# Editing a nanobody against acetoacetate decarboxylase

Target, bacterial acetoacetate decarboxylase: MTRYDFSRAVSAFYEMPTELTRDLLPRDLQPLEAHHGSSIFAVTAFDFTESAVGPYQEIVLAIIVPPLIESGGDFPKSAFYPFLLGTSTPEARAHAIERWHLPHFMADIAVDFAESDGTVNVSVREGDKPILDYSVTEHQWEEVDHLYQCHMKDDAGQYKVDIHMRGQFCEHEEERGTLDIHDHPMCEKLDASEIAAFPFRELWMKQGHQLFEELETLS

Starting nanobody binder, numbered sequentially along its chain: QLQLVESGGGLVQAGGSLRLSCTASGFTGLMGWFRQGPGKEREFVASILWNSGTTYYADSVKGRFTISRDNAKNTLYLQMNSLKSEDTAVYYCATFGPPRSSDDGSGFGFYWGKGTRVTVSS

A model of the two together, with the target as the first chain:
């Protein structure tokens, strides 16, 4: 298992047209629709405080997909395909590509987390260039241990990894957050006018960690 | 509120056939069948993406079981052929996806029917 400690993990989930996921997903991977014709765009930011490659910040842009379910295994809370990641250090970037086969933006980014009055505002930038901004509001906190499933594909094959996420957690349906997508290469395949302006679900975890299981080769 | 109702379970001879049905109101996500045999954990049997019709099967049932859907009736089927004693279990209809209307923190995950019992006699 590979461990990543974080002080914050902040996710928001937005509806977008299923037809627009085709440029974001591998041909053989289907999105999980929230309802007919509507798929789920997920954005997650981490402030990792400890890992094998030191502390770093990360942004994950993903489409929610159906999980693979194995006999005798636990049932994942969610499954996703990250179509693009960004990290704050080149060491974390190399680690994500080489260890996990993750598609990656090839320059360093920065993530700012600003907490005020029960809201966390996340601002992602490349130097002076804004990438995206979003916000999540807190709800009742509880200690959790959740299972997620991450799917990856590159020229060498298809993979998955099961990820345990543990920490103080809140989750709720909230249509009060914001999403600003800026003119930046990380966002070039996103059409901001087609993505819902408000999230239908917000997740916030504090003082937690990820445990990545062994990488599984699917093809 | 989403309700999943299974039917079609019963007692059947080894080598025989049985068809399970599950009704659900209007869900468009991933639906499937799971089973729990005596003293065993619940295991995946088969699933179908409701809109595309793409199907997935556990290796233990591939070639013997067929999942299908009838969109007009909002009904999911599992045709089970060449039944073996190892297929004895409670079979659950299930759906996976984010419940848009849930406010209780139940979020993403699986939603289960109450199950229908299949017993395969030798």
């Amino acid at each position: 298992m590979t461990r990543y400690d974080f002080s914050r993990a902040v996710s928001a989930f937005y509806e977008m047209p299923t037809e627009l996921t085709r440029d974001l997903l591998p041909r053989d991977l289907q999105p999980l629709e929230a309802h007919h014709g509507s798929s789920i765009f997920a954005v997650t930011a981490f402030d990792f405080t400890e890992s094998a490659v030191g502390p770093y910040q990360e942004i994950v842009l993903a489409i929610i997909v159906p999980p693979l379910i194995e006999s005798g295994g636990d049932f994942p809370k969610s499954a996703f395909y990250p179509f693009l990641l960004g990290t704050s250090t080149p060491e974390a970037r190399a680690h994500a590509i080489e260890r996990w086969h993750l598609p990656h933006f090839m320059a360093d980014i920065a993530v700012d987390f600003a907490e005020s009055d029960g809201t966390v505002n996340v601002s992602v930038r490349e130097g002076d260039k804004p990438i995206l901004d979003y916000s999540v509001t807190e709800h009742q906190w509880e200690e959790v241990d959740h299972l997620y499933q991450c799917h990856m594909k590159d020229d060498a094959g298809q993979y998955k990894v099961d990820i345990h996420m543990r920490g103080q957690f809140c989750e709720h349906e909230e249509e009060r957050g914001t999403l600003d997508i800026h003119d930046h290469p990380m966002c070039e395949k996103l059409d901001a006018s087609e993505i819902a302006a408000f999230p239908f679900r917000e997740l916030w975890m504090k003082q937690g960690h990820q445990l990545f299981e062994e990488l599984e080769t699917l093809s | 509120q989403l309700q999943l109702v299974e039917s079609g379970g019963g007692l059947v001879q080894a080598g025989g056939s049985l068809r399970l049905s599950c009704t659900a109101s209007g869900f468009t996500g991933l639906m499937g069948w799971f089973r729990q045999g005596p003293g065993k954990e619940r295991e995946f049997v088969a699933s179908i993406l409701w809109n595309s019709g793409t199907t997935y099967y556990a290796d233990s049932v591939k070639g013997r079981f067929t999942i299908s859907r009838d969109n007009a009736k909002n009904t999911l089927y599992l045709q089970m052929n060449s039944l073996k004693s190892e297929d004895t279990a409670v079979y659950y209809c299930a759906t996976f996806g984010p419940p848009r209307s849930s406010d209780d923190g139940s979020g993403f995950g699986f939603y289960w029917g109450k199950g229908t019992r299949v017993t395969v006699s030798s």

All structures and outcomes here are computed predictions, not laboratory measurements.

1. Binder L30 rests against target P67. Does the L30I variant lose affinity relative to the starting template? Result: Yes, predicted affinity is lost, and the template stays. No reliable pose emerges. Isoleucine branches closer to the backbone than leucine, so shape may matter here as well as hydrophobicity.

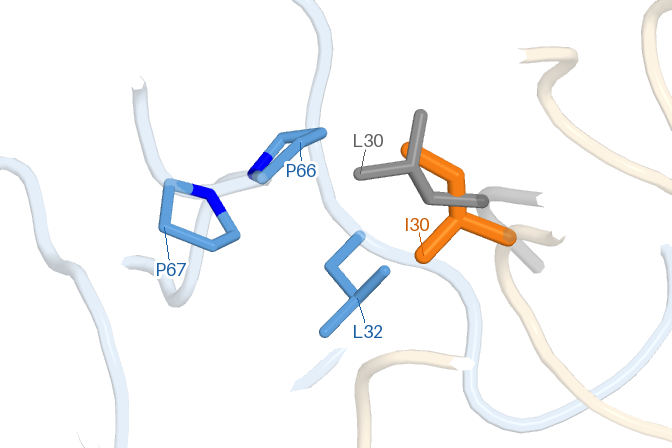
L30I beside target L32, P66 and P67, with the old side chain gray, the new one orange and target residues blue. In every panel, a dashed line is a polar contact in that particular model; the discussion ignores those that don't recur across predictions.

2. Binder T28 grazes target E33, H35 and H36, binder G29 grazes target L32, and binder S106 has no steady contact. What do T28I, G29N and S106D together do to affinity? Result: They raise predicted affinity, and this variant becomes the template. N29 sits against target L32 and hydrogen-bonds to the target's E33 backbone, while binder F27 gains packing against target E33, H35 and H36. I28 and D106 make no lasting contact. Better anchoring on this target loop is a plausible reason, though no edit is isolated.

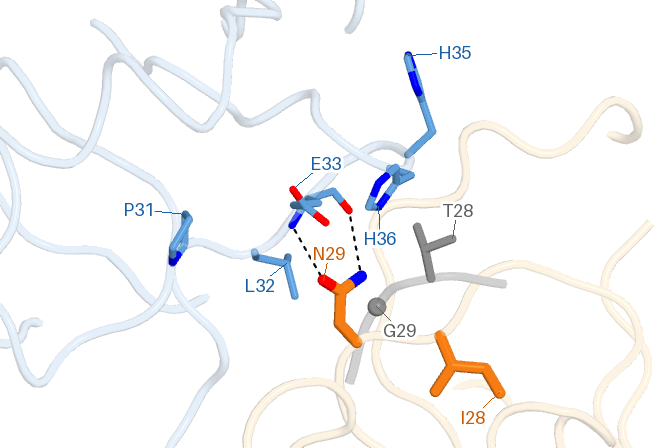
G29N and T28I with target P31, L32, E33, H35 and H36.

3. Binder N29 holds target L32 and E33, while binder G97 and G105 brush target L32 and E173, respectively. True or false: with N29S, G97A and G105N, the binder no longer binds as well as the template. Result: True, it is predicted to bind less well. Serine keeps asparagine's contacts, but A97 and N105 have no steady partners. Binder R100 gains target E15, and binder F108 loses target L32. That lost hydrophobic contact may contribute, but the responsible edit is unclear.

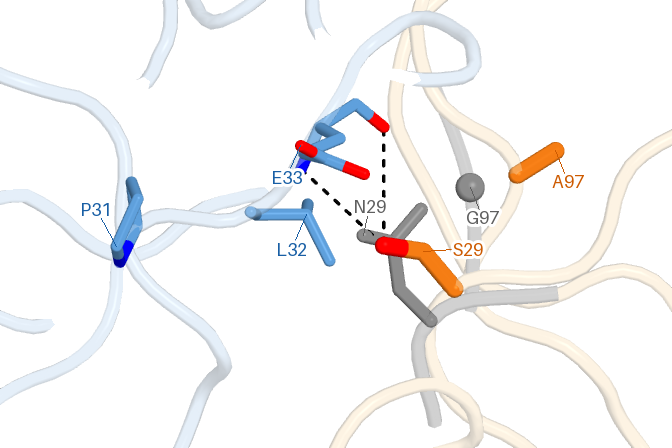
N29S and G97A with target P31, L32 and E33.

4. Binder N29 bonds to target E33, and binder G107 skims target E171, E173 and R201. Binder F108 nestles among target F13, L32, I40, K77, S78 and R201. Would a variant with N29D, G107R and F108L be preferred over the template? Result: No, the template is predicted to bind far better. The variant cannot be placed reliably. Leucine may underfill the ring's pocket, and aspartate may repel target E33.

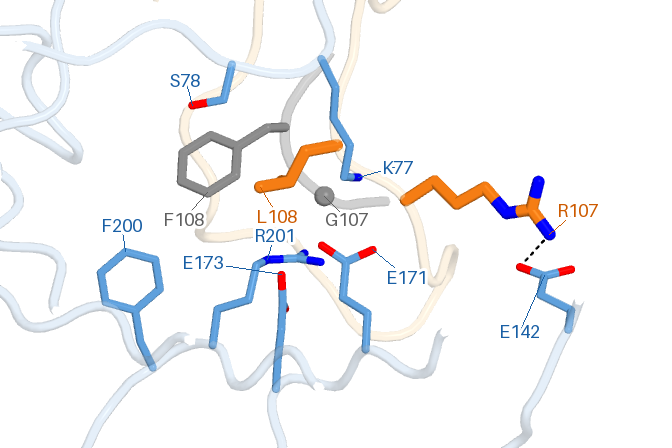
F108L and G107R with target residues including K77, S78, E171, E173 and R201.

5. Binder F27 lies along target E33 through H36, binder L30 meets target P67, and binder F110 meets target I69 and F75. Is binding gained or reduced with F27N, L30V and F110I? Result: Predicted binding is greatly reduced, with no dependable pose. Each edit shrinks a hydrophobic side chain, so the variant probably gives up packing in several places at once.

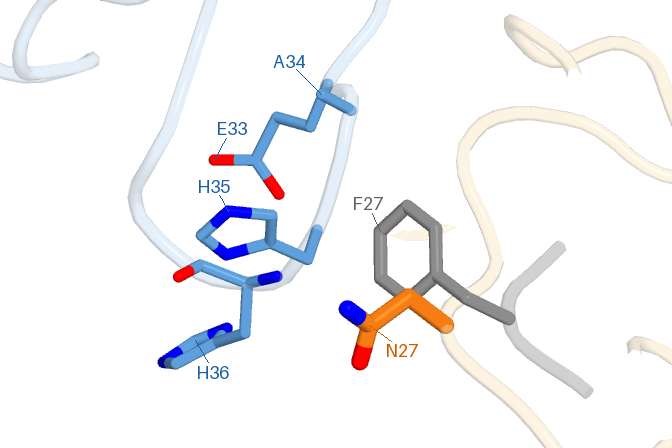
F27N with target E33, A34, H35 and H36.

6. Binder N29 holds target L32 and E33, binder F96 fits between target L32, P67 and K77, and binder D104 has no steady partner. Does the variant with N29T, F96W and D104K lose affinity? Result: Yes, the predicted loss is large, and its placement is uncertain. Tryptophan may crowd the space that phenylalanine fills, though threonine's branching or the charge reversal could also contribute.

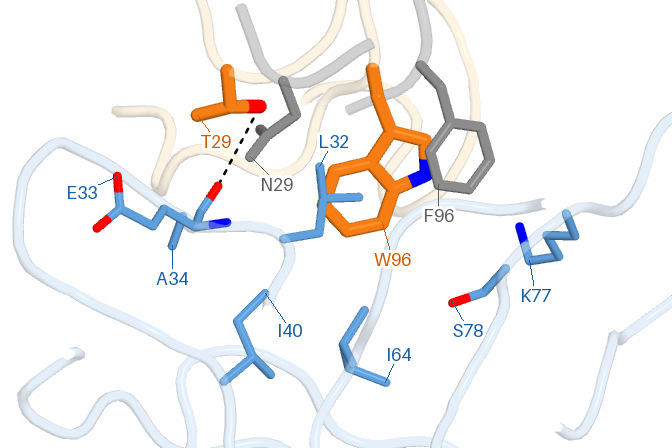
F96W and N29T with target residues including L32, E33, K77 and S78.

7. Binder S101 makes no lasting contact with the target. What does S101R do to affinity? Result: It raises predicted affinity and joins the template. R101 lies against target E173 and hydrogen-bonds to it through its own backbone. The backbone of binder P99 gains a bond to target R201, and binder F110 reaches target P67. A positive side chain suits these acidic surroundings, but the benefit may come mainly from how the binder loop settles.

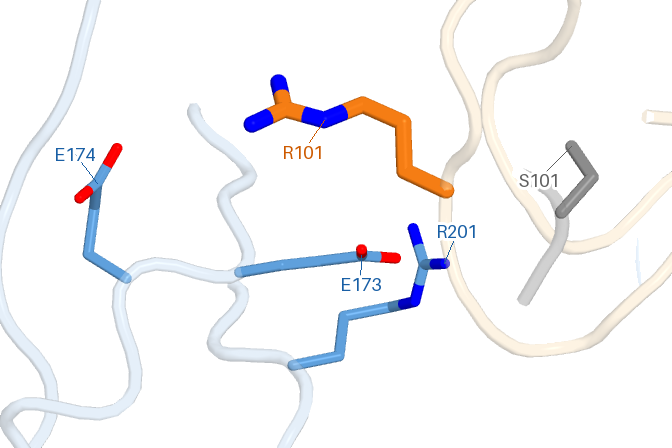
S101R with target E173, E174 and R201, the old binder laid onto the new pose.

8. Binder F96 touches target L32, P67 and K77. Binder P99 touches target A34, I40 and F200 and bonds to target R201. Binder R100 forms salt bridges with target E15 and E175 and leans on target F200. True or false: with F96Y, P99L and R100K, binding falls below the template's. Result: True, modelled binding is far weaker. Y96 keeps its packing and adds hydrogen bonds to the target backbone at K77 and S78, and binder P98 gains target L32 and I40. However, L99 keeps only its backbone bond, K100 merely brushes target E173, and binder F110 loses target P67. The lost salt bridges and the cost of burying a hydroxyl may outweigh the new bonds.

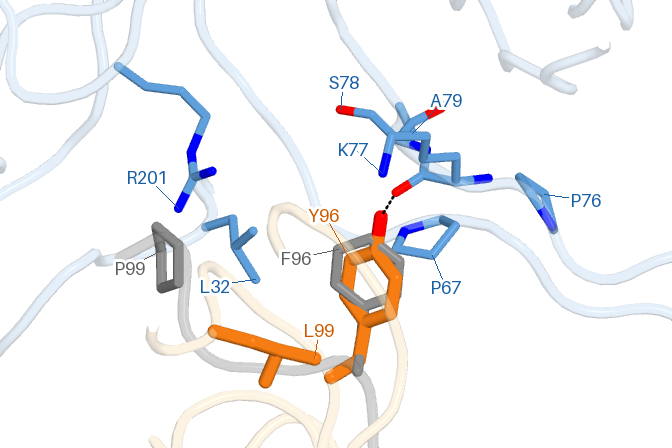
F96Y and P99L with target residues including L32, P67, K77, S78 and R201.

9. Binder F27 covers target E33, H35 and H36, binder L49 meets target P66, and binder P99 engages target A34, I40, F200 and R201. Would a variant with F27L, L49I and P99R be preferred? Result: No, the template is expected to bind far better. L27 keeps only target H35, I49 loses steady contact, and R99 just grazes target E173 and R201. Binder F44 and P98 gain contacts, while binder N51, R101 and F108 lose some. Thinner packing is a likely cause, perhaps with repulsion between R99 and target R201.

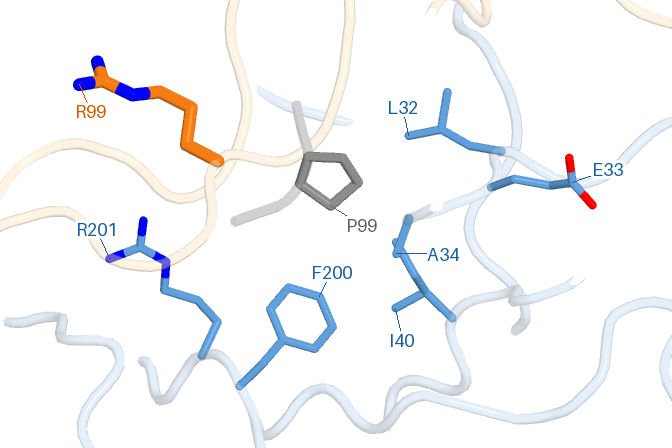
P99R with target residues including A34, I40, F200 and R201.

10. The ring of binder F96 lies between target L32, P67 and K77. Is binding gained or reduced with F96T alone? Result: Predicted binding is sharply reduced, and no convincing pose remains. This single edit shows that the position matters in itself. Small, polar threonine probably cannot span the nonpolar surfaces that the ring connects.

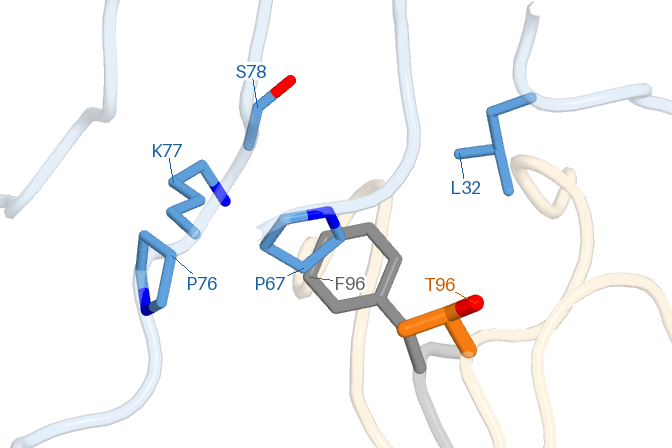
F96T with target L32, P67, P76, K77 and S78.

11. Binder P99 engages target A34, I40, F200 and R201, whereas binder S102 and D103 lack steady partners. Does the variant with P99Y, S102G and D103E lose affinity? Result: No, it gains predicted affinity and becomes the template. None of the new residues holds the target steadily. Binder P98 gains target L32 and I40, and binder D106 approaches the like-charged target E173. Binder N51, R100 and F110 lose target E33, F200 and P67, respectively. The loop may adopt a more favorable shape, but the contacts do not explain the gain.

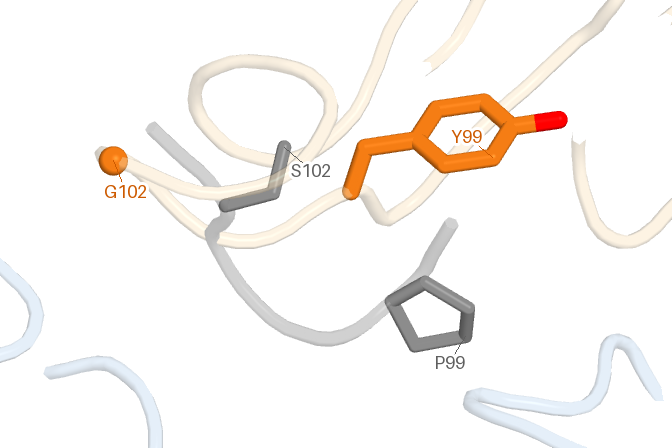
P99Y and S102G, the old binder laid onto the new pose, with no target residue near enough to draw.

12. Binder R101 rests on target E173 and bonds to it through its own backbone. What does R101S do to affinity? Result: It leaves predicted affinity about unchanged, so the template keeps arginine. Serine retains the backbone bond and adds a hydrogen bond of its own to target E173, while binder D106 no longer crowds that glutamate. In this version of the loop, a positive charge at 101 appears dispensable.

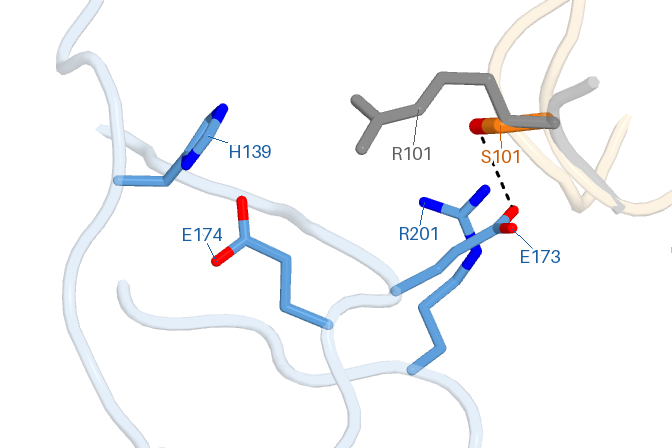
R101S with target H139, E173, E174 and R201.

13. Binder N29 holds target L32 and E33. Binder D106, close to target E173, forms a salt bridge with target R201, which binder G107 brushes. True or false: with N29D, D106S and G107L, the variant binds less well than the template. Result: True, predicted binding is much weaker. D29 keeps its hydrogen bond but loses its packing, and S106 trades the salt bridge for contact with target K77. L107 packs against and bonds to target E171 and R201. Elsewhere, binder R101 and G109 lose their backbone bonds to target E173 and K77, and binder R42 leaves target F75. Leucine may displace the loop, and D29 may repel target E33.

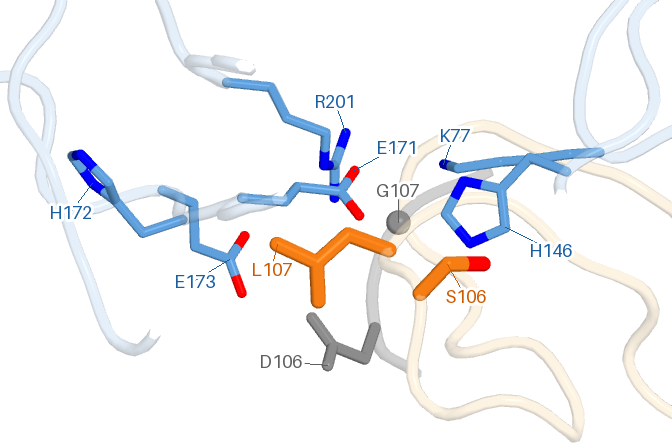
G107L and D106S with target residues including K77, E171, E173 and R201.

14. Binder N29 holds target L32 and E33, and binder R100 pairs with target E175. Binder F108 is surrounded by target F13, L32, I40, I64, S78, F200 and R201. Would a variant with N29W, R100L and F108W be preferred? Result: No, the template's computed binding is far better, and the variant has no trustworthy pose. Leucine cannot form the salt bridge, and either tryptophan may be too bulky.

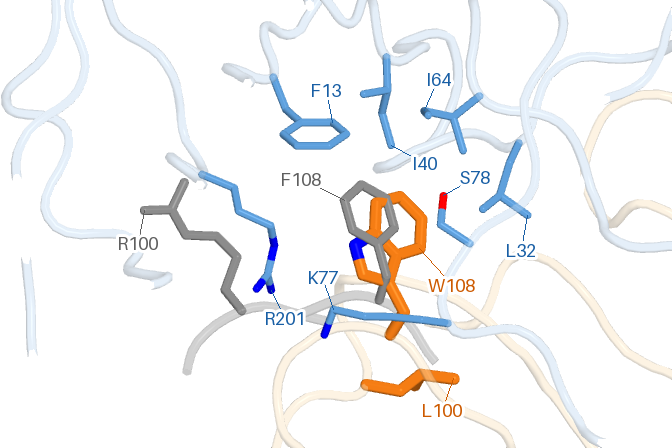
F108W and R100L with target residues including F13, L32, I40, I64 and R201.

15. Binder N29 lies against target L32 and E33 and hydrogen-bonds to the latter's backbone. Is binding gained or reduced with N29Y? Result: Predicted binding is reduced. Y29 touches target A34 instead, the bond disappears and the pose shifts. Binder E41, E43 and N51 gain contacts, but binder F27 loses target E33 and H36, and binder F44 loses target E70. The ring probably cannot fit where the compact amide does.

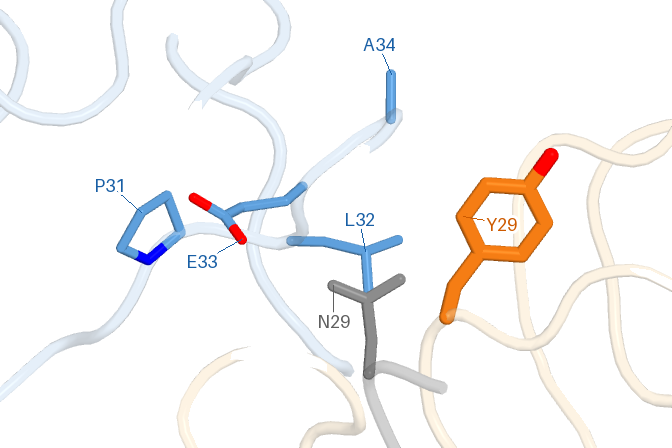
N29Y with target P31, L32, E33 and A34.

The best design is variant 11, predicted to bind far better than the start. It carries T28I, G29N, P99Y, S101R, S102G, D103E and S106D.

Final sequence: QLQLVESGGGLVQAGGSLRLSCTASGFINLMGWFRQGPGKEREFVASILWNSGTTYYADSVKGRFTISRDNAKNTLYLQMNSLKSEDTAVYYCATFGPYRRGEDGDGFGFYWGKGTRVTVSS

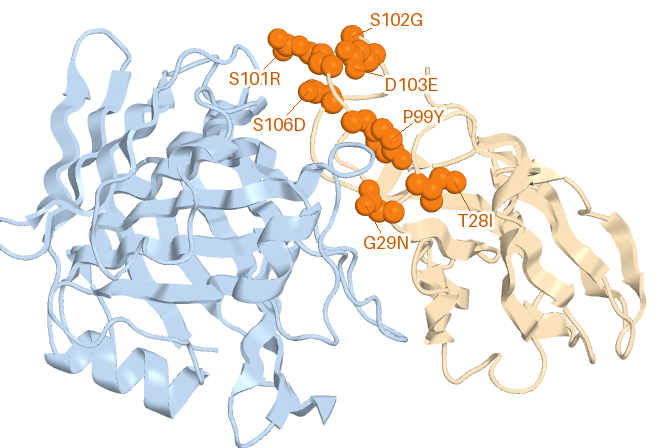
The final complex, target pale blue and binder pale orange, with side chains that differ from the start as orange spheres.

The predictions favor an aromatic core: binder F96 against target L32, P67 and K77, and binder F108 in the pocket around target F13, I40 and I64. On its flanks, binder F27 covers target H35 and H36, and binder F34, F44, F110 and W112 cover the patch formed by target I69 and F75. Single edits support binder phenylalanine at 96, leucine at 30 and the compact, hydrogen-bonding asparagine at 29. The case for phenylalanine at 27, 108 and 110 rests on contacts and combined edits.

At the polar edge, the favored design pairs binder R100 with target E175 and binder D106 with target R201. It also keeps backbone bonds from binder 101, where arginine or serine serves in the final loop, to target E173, and from binder G109 to target K77. The predictions disfavor variants that resize the contacting phenylalanines, swap contacting leucines for beta-branched residues, or put bulk or negative charge at binder 29.